Student: The target is the 3-isopropylmalate dehydratase small subunit from Dysosmobacter: MKEHEKSRVWLFGDNVNTDLMSPGYTWNMEWSEAKKHILVNHPRFAPEVREGDIIVAGDNFGCGSSREAAPQNLLKLGVKAVVARSFARIFFRNSIALGLPVIVSRDAASILKDGDLVSLDIENDTFQKEDGMDIGMEPYSGELLDMIKSGGMMSRLKAMKEKGEI

The starting design is this minibinder: EESYFEKELKKFGLDDFELAQLLKLWKAIDKYFDKIDHADDEEDIKEFAKDLYEFLKNFLEKSDEKYKPKVKKIIKIFADLFKAIIKYAR

Predicted starting complex, target first:
């Protein structure tokens, strides 16, 4: 079971803002070009990120102006989740609405390094290093888990339309 | 001034009534989240949550009877989003 859920870590610091995740100059670009400019404050992230990787960061991830495209760009890169010590509230809201898992962990950014392998199980609130060391995460249950499992608010609305419920 | 979510909602093929309700609710909830983001303490956040609850209740009550079942389902999605977020305001 551990080999099924290992994710590679990309470590960031504090105050990673929405301009870094959705730079204004990329809005007219095709995705194949725009993706090269995301989170360039980390020199290897854009060229090396792969489906299933996670971002680990410090305080205030997603600060700055509201940019709904910021969490969407992370989803389009294949980022499985963002784990941070704290999030700007509006980025947190937009991420949950789009179905991007955003997880609070006090210690992740202090424990982990670029390239570390981890397992993250939001259904059971477990977050562990490859060797089984518990990193820890805030509980991810109730409405938050339900929203993420459904793929976010937009996915719920789409499913309801397809079922004829709206 | 159309948000990304508003653009995506228009792609769902919703009828004019459904779209208008979703846009009204999205804008209203956005205003309540803005208040919560600028709140000074937990009591203010609880008060804004109560205000949102009353807004959603009144929104449903004022809806045309033939549309109430749809409006109720739409409101539940936004209520679930709000509940998911409010835990991190504490």
């Amino acid at each position: 079971m551990k080999e099924h859920e290992k994710s590679r870590v990309w470590l960031f610091g504090d105050n990673v803002n929405t301009d870094l995740m959705s730079p204004g100059y990329t809005w007219n670009m095709e995705w194949s070009e725009a993706k090269k400019h995301i989170l360039v404050n980390h020199p290897r992230f854009a060229p090396e990120v792969r489906e299933g990787d996670i971002i680990v960061a410090g305080d205030n991830f997603g600060c700055g102006s509201s940019r709904e495209a910021a969490p969407q760009n992370l989803l389009k890169l294949g980022v499985k989740a963002v784990v941070a010590r704290s999030f700007a509230r509006i980025f947190f809201r937009n991420s949950i609405a789009l179905g991007l898992p955003v997880i609070v962990s006090r210690d992740a950014a202090s424990i982990l390094k670029d390239g570390d392998l981890v397992s993250l199980d939001i259904e059971n609130d477990t977050f562990q290093k490859e060797d089984g060391m518990d990193i820890g995460m805030e509980p991810y249950s109730g409405e938050l888990l339900d929203m993420i499992k459904s793929g976010g608010m937009m996915s719920r609305l789409k499913a309801m339309k397809e079922k004829g419920e709206i | 001034e159309e948000s990304y979510f508003e653009k995506e909602l228009k792609k769902f093929g919703l009828d004019d009534f459904e779209l208008a309700q979703l846009l009204k609710l999205w804008k209203a909830i956005d205003k309540y989240f803005d208040k919560i983001d600028h709140a000074d303490d937990e009591e203010d956040i609880k008060e804004f949550a109560k205000d949102l609850y009353e807004f959603l209740k009144n929104f449903l009550e004022k809806s045309d009877e033939k549309y109430k079942p749809k409006v109720k389902k739409i409101i539940k999605i936004f209520a679930d989003l709000f509940k998911a977020i409010i835990k991190y305001a504490r």

How does it sit?

Tutor: Every structure and binding outcome here is a computer prediction, with nothing measured. The binder engages through helices 1, 2 and 4. Its F5, L9 and F12 gather around target M154, while I77, L81 and Y88 follow a hydrophobic stretch that includes target M153, I96 and F92. Binder D30 and D80 form salt bridges with target R93 and R156. This design is our initial baseline.

Student: What happens with F12L and F78V?

Tutor: The predicted effect is neutral, so the baseline stays. On helix 1, leucine keeps the phenylalanine's contacts with target M154, L157 and K158, suggesting that a ring is unnecessary there. On helix 4, the shorter V78 no longer reaches target M153.

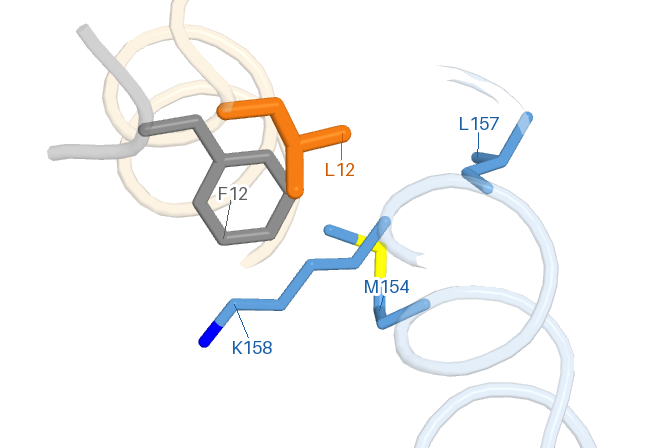
F12L beside target M154, L157 and K158, with the old side chain gray, the new one orange and target residues blue. Here and below, any dashes link polar atoms that lie close in one sampled model; the description keeps to bonds found in a majority of the models.

Student: And D80V alone?

Tutor: Its predicted effect is positive, and it becomes the baseline. This helix 4 position trades a salt bridge with target R156 for packing against E143 and M147. An exposed salt bridge competes with water, so covering a methionine with a nonpolar side chain may be worth more.

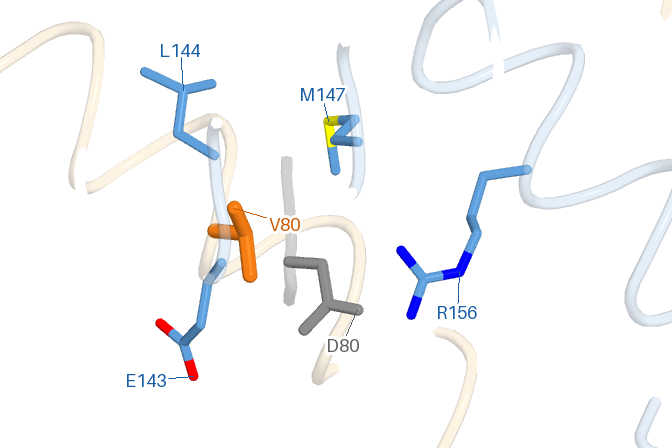
D80V with target E143, L144, M147 and R156.

Student: How about Y4T, K11M and A84I?

Tutor: That candidate has a strongly negative predicted effect and is dropped. Binder T4 retains target E68 but loses the tyrosine's contacts with Q72 and L98. Position 11 stays off the interface. On helix 4, I84 touches more of the target than alanine does, adding I96, E143 and M147, but the extra bulk could disturb the fit. These mutations can't be judged separately.

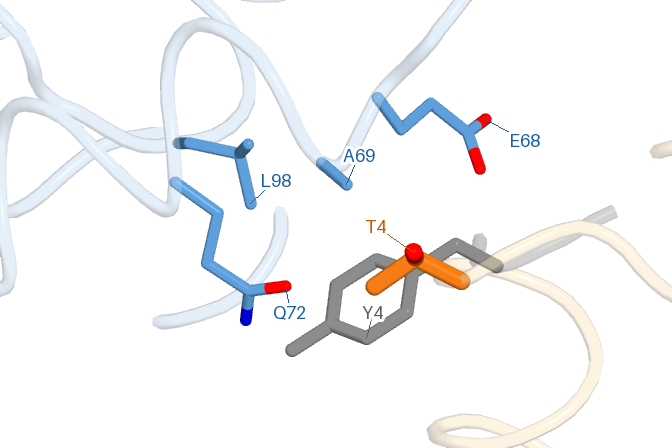
Y4T with target E68, A69, Q72 and L98.

Student: What about F12I, A28E and I85T?

Tutor: Together their predicted effect is positive, and all three carry forward. Binder I12 keeps target L157 and exchanges M154 and K158 for K161. T85 keeps target R89 and R93 but leaves F92, and position 28 has no lasting contact either way. Binder F5 also gains packing against target E68, N94 and A97, so the benefit may come from a shift in how helix 1 sits.

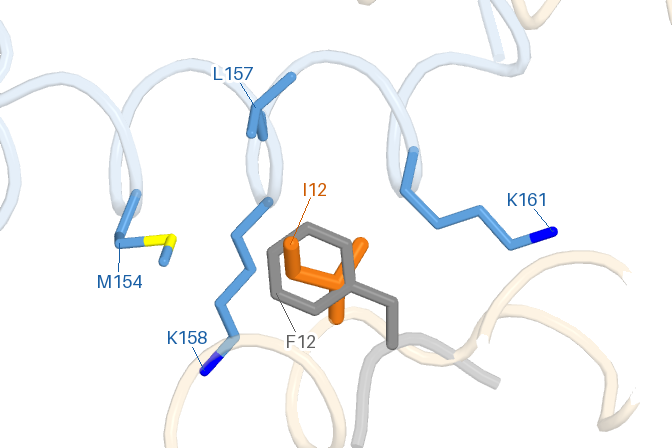
F12I with target M154, L157, K158 and K161.

Student: Suppose we take F33I with I77V?

Tutor: The prediction is essentially unchanged, and so is the baseline. On helix 2, I33 adds target R89 and I90 to the phenylalanine's contact with R93. Meanwhile V77 gives up target R156, and binder I36 loses its backbone hydrogen bond to target R89. Gains and losses may cancel.

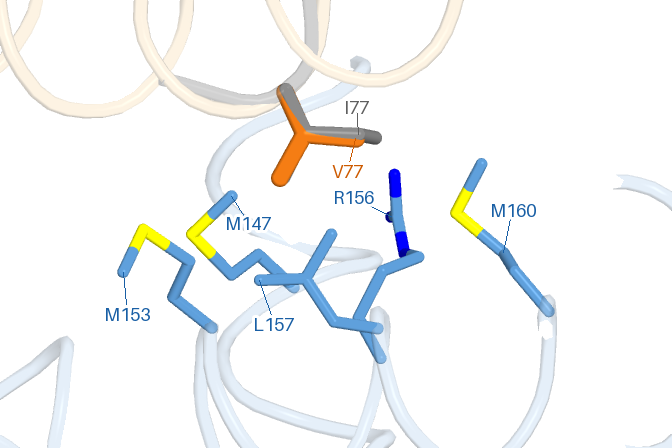
I77V with target M147, M153, R156, L157 and M160.

Student: What do L14K, L81M and A89M do?

Tutor: Their predicted effect is negative, so none is kept. Loop position 14 loses only a glancing contact with target K161, and M81 preserves the leucine's partners. The clearer change is in the binder's tail, where A89 nestles against target F87, R89 and F92, but methionine retains only R89. Binder R90 also loses its backbone hydrogen bond to target F87, hinting at a displaced tail.

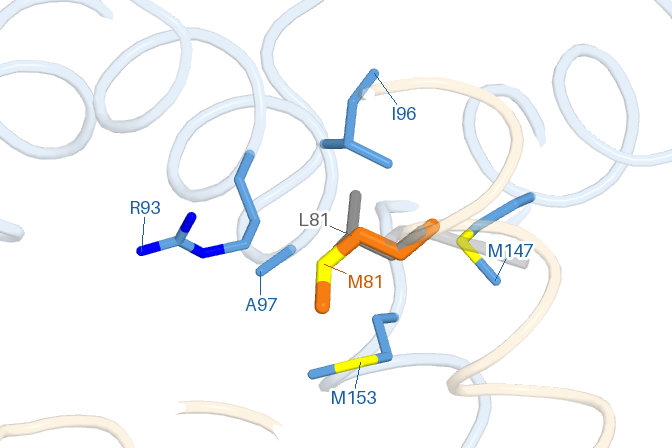
L81M with target R93, I96, A97, M147 and M153.

Student: And F5W, K70W and F78Y?

Tutor: No real predicted effect, and the baseline holds. Binder W5 covers the same patch as phenylalanine, including target A97, L98 and M154, and adds a hydrogen bond to E68. W70 still touches target I166 while removing a positive charge near K161, and Y78 stays against target M153. These larger rings seem tolerated, without an overall gain.

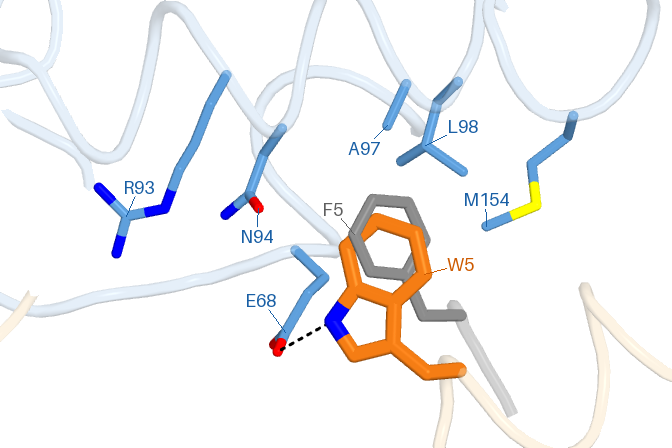
F5W with target E68, R93, N94, A97, L98 and M154.

Student: How does Y4R with Y88L fare?

Tutor: The predicted effect is very negative, and we discard it. Binder R4 still meets target E68 and Q72. On helix 4, however, Y88 lies against target F92, E138, Y140 and L144 and hydrogen-bonds to the P139 backbone, whereas leucine touches only R89 and F92. Losing the ring's reach is a plausible cause, though arginine may contribute.

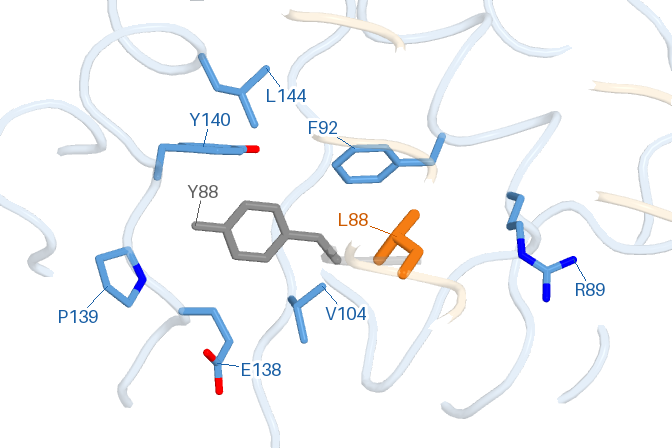
Y88L with target R89, F92, V104, E138, P139, Y140 and L144.

Student: What about L14Y, A84V and R90F?

Tutor: Here the predicted effect is large and negative, leaving the baseline in place. Binder Y14 gains packing on target K161 and I166, and V84 adds F92 and R93 to alanine's contact with L144. But F90 loses the arginine's contact with target S86 and its backbone hydrogen bonds to F87 and R89. Either a detached tail or crowding at position 84, as suspected with isoleucine, could explain it.

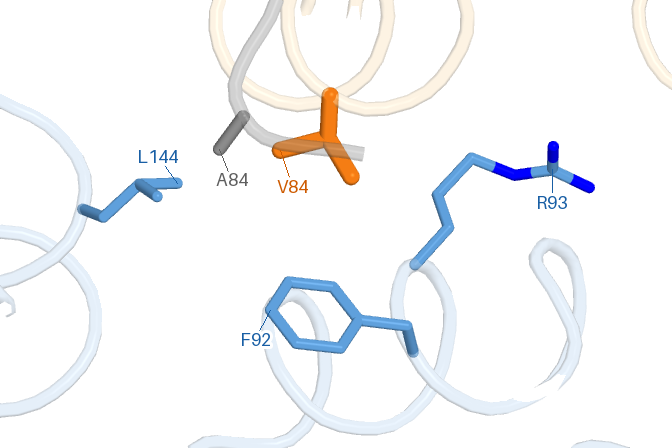
A84V with target F92, R93 and L144.

Student: And Y4M, L9Y and L81F?

Tutor: They are set aside, with a strongly negative predicted effect. The contacts don't explain it well: M4 and F81 keep their target partners, and Y9 adds target L157 to M154. Replacing two interface leucines with rigid rings might strain the fit, but that is only an inference.

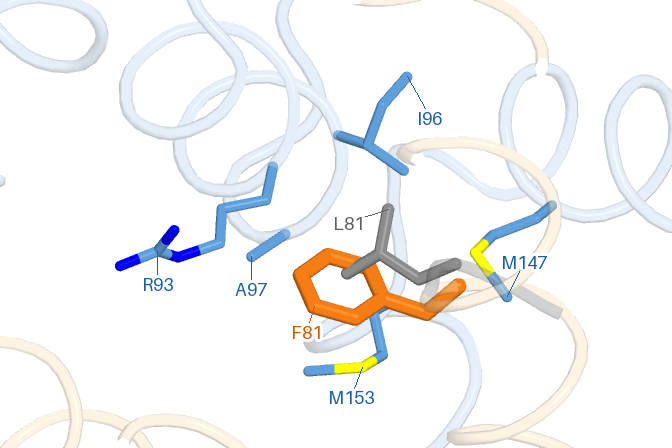
L81F with target R93, I96, A97, M147 and M153.

Student: What comes of F5M, L9E and I12Y?

Tutor: A large negative predicted effect, so we keep the baseline. Binder M5 holds only target M154, abandoning E68, N94, A97 and L98. E9 puts a charge where leucine packs against M154, and now hardly reaches it. Y12 moves from target L157 and K161 to M154 and K158. Helix 1 appears to lose much of its hydrophobic grip.

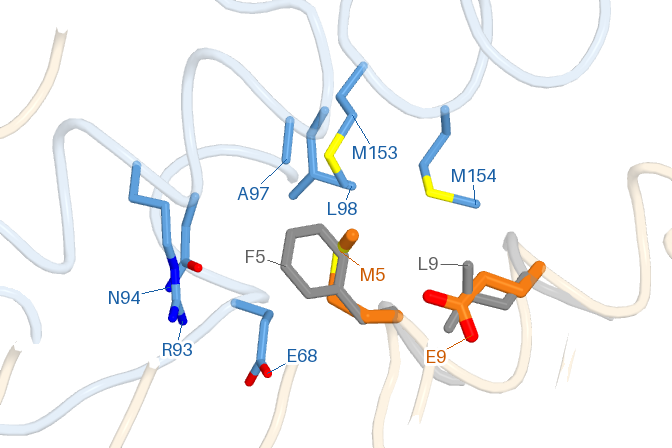
F5M and L9E with target E68, R93, N94, A97, L98, M153 and M154.

Student: How about D30N, L81H and F82W?

Tutor: The predicted effect is about neutral, and they aren't adopted. Binder N30 hydrogen-bonds to target R93, where the baseline's aspartate has no stable contact. H81 loses target A97 but keeps the leucine's other partners and bonds to the R93 backbone, while W82 loses contact with R93. Position 81 can evidently accept a small polar ring in this combination.

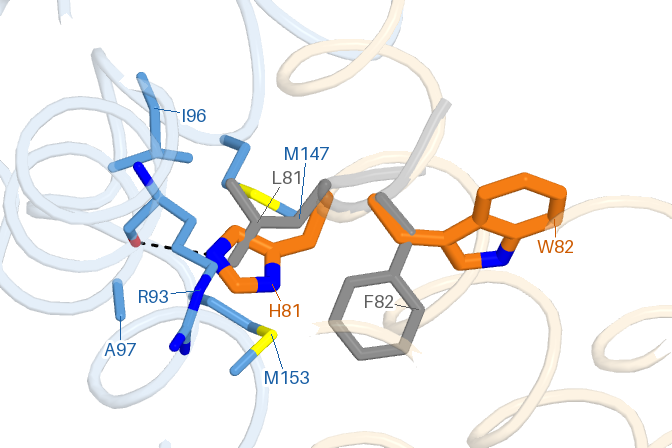
L81H and F82W with target R93, I96, A97, M147 and M153.

Student: What does A89I do by itself?

Tutor: Its predicted effect is strongly negative, and alanine stays. Like methionine earlier, isoleucine keeps target R89 but loses F87 and F92. This time no other mutation shares the blame. The likely reason is that only a small side chain lets the tail lie close to the target.

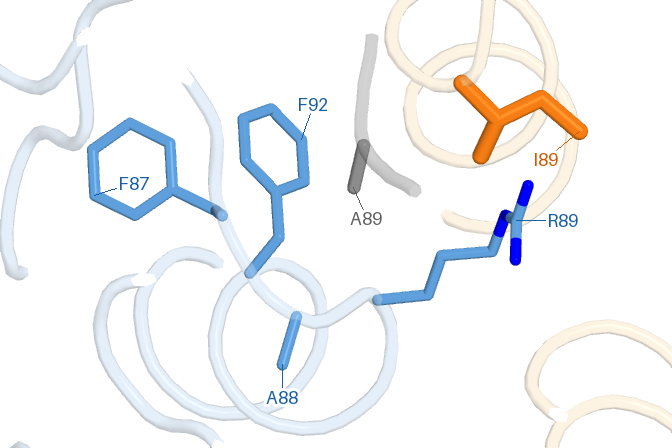
A89I with target F87, A88, R89 and F92.

Student: And K73N, Y88F and R90Q?

Tutor: Those come out level in the prediction, so the baseline stands. Binder N73 preserves the hydrogen bond to the target E165 backbone, and Q90 preserves the backbone bond to target F87, though not the one to R89. F88 loses the bond to target P139 but keeps all the tyrosine's packing, suggesting that the ring matters more than its hydroxyl.

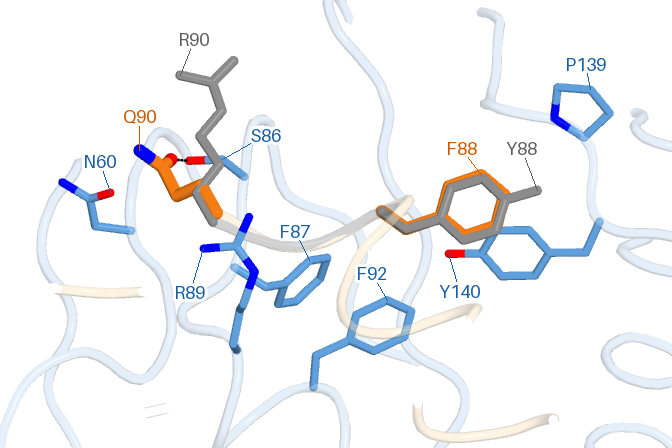
Y88F and R90Q with target N60, S86, F87, R89, F92, P139 and Y140.

Student: What about Y4E, F78M and T85V?

Tutor: The predicted effect is positive, making this the new baseline. Binder E4 keeps the packing on target E68 and Q72, and gains hydrogen bonds to Q72 and, through backbone, to E68. M78 only grazes target M153. V85 has threonine's shape without the hydroxyl, which may suit the nonpolar stems of target R89 and R93. Binder W26 also picks up R93. No single mutation can take the credit.

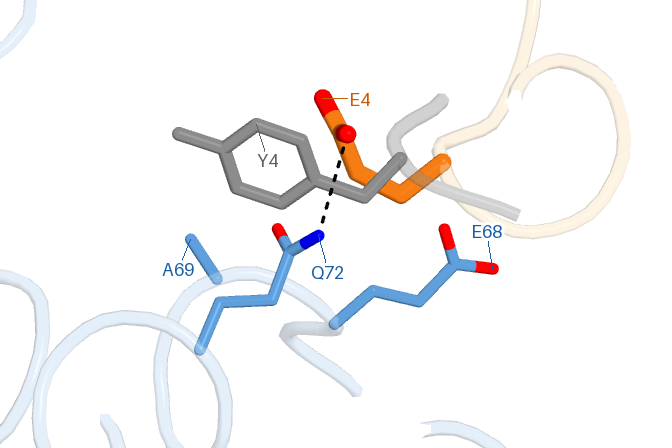
Y4E with target E68, A69 and Q72.

Student: Suppose we make F5V, E8D and L9R?

Tutor: That gives a strongly negative predicted effect and isn't kept. Binder V5 loses the phenylalanine's whole patch, and R9 loses target M154. The shorter D8 also leaves M154, just brushing L98. As with F5M and L9E, removing the ring and charging its neighbour probably loosens helix 1.

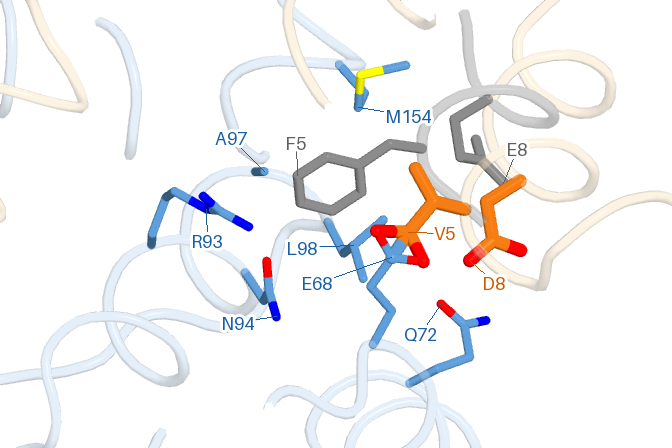
F5V and E8D with target E68, Q72, R93, N94, A97, L98 and M154.

Student: And F33I paired with Y88A?

Tutor: On balance the predicted effect is negative, so the baseline remains. Binder I33 again spreads across target R89, I90 and R93, but A88 keeps only F92, losing E138, P139, Y140 and L144. Since F33I appears earlier in a neutral candidate, the missing ring is the likelier cause.

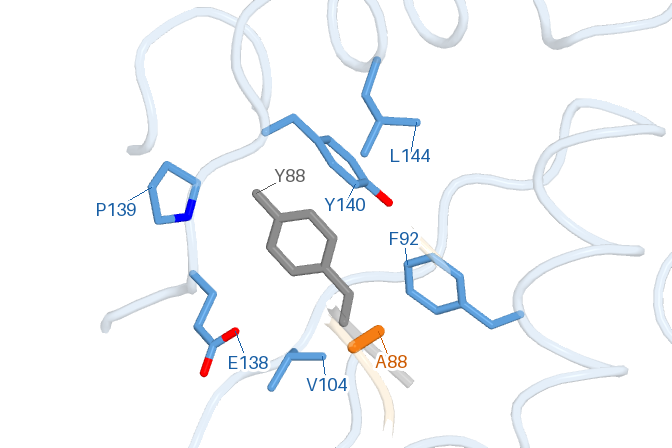
Y88A with target F92, V104, E138, P139, Y140 and L144.

Student: What about D30S with F33I?

Tutor: This pair has a positive predicted effect and is carried forward. In the current baseline, binder D30 forms a salt bridge with target R93; serine replaces that with a hydrogen bond, while I33 adds target R89 and I90. Binder E8 also gains a hydrogen bond to target Q72. The smaller side chains may let helix 2 settle around R93, but neither mutation is tested alone.

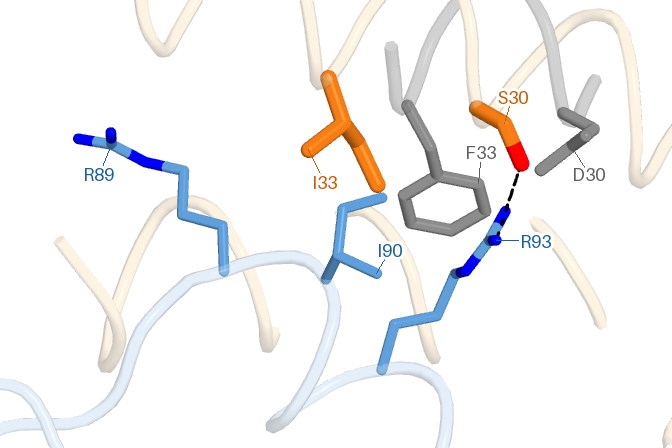
F33I and D30S with target R89, I90 and R93.

Student: Which design is best overall?

Tutor: That one, with a confidently modelled interface and a strongly positive predicted effect relative to the start. It carries Y4E, F12I, A28E, D30S, F33I, F78M, D80V and I85V, the last by way of threonine.

Its sequence is: EESEFEKELKKIGLDDFELAQLLKLWKEISKYIDKIDHADDEEDIKEFAKDLYEFLKNFLEKSDEKYKPKVKKIIKIMAVLFKAVIKYAR

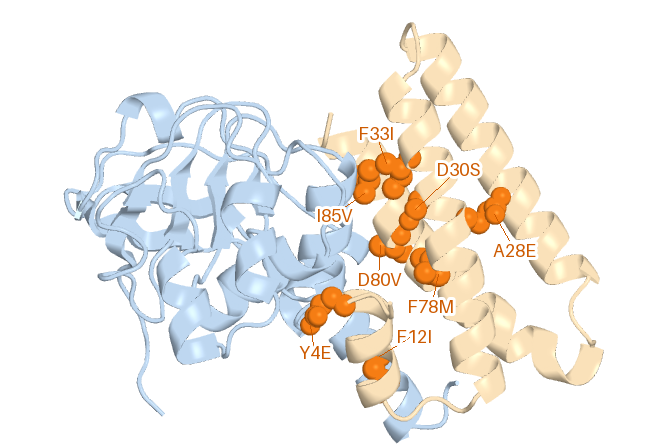
The whole final complex, with the target pale blue, the binder pale orange and side chains that differ from the start as orange spheres.

Student: So what does this target want from a binder?

Tutor: The predictions favor aromatic rings at two binder positions: phenylalanine or tryptophan at 5, near target E68 and M154, and tyrosine or phenylalanine at 88, against target F92, Y140 and L144. Between them they favor moderately sized aliphatic side chains, with L9 on target M154, I12 and I77 on L157, V80 on M147, and L81 on I96 and M153.

Around target R89 and R93, the favored combination is binder I33 and V85 for packing, with S30 for a hydrogen bond. Glutamates at binder positions 4 and 8 suit the polar edge near target Q72. Keep alanine at binder 89, and probably at 84, where the fit seems tight.

The predictions argue against enlarging those alanines, removing either ring or putting a charge at position 9. Only D80V and A89I are tested singly, so the other preferences are inferred from combinations.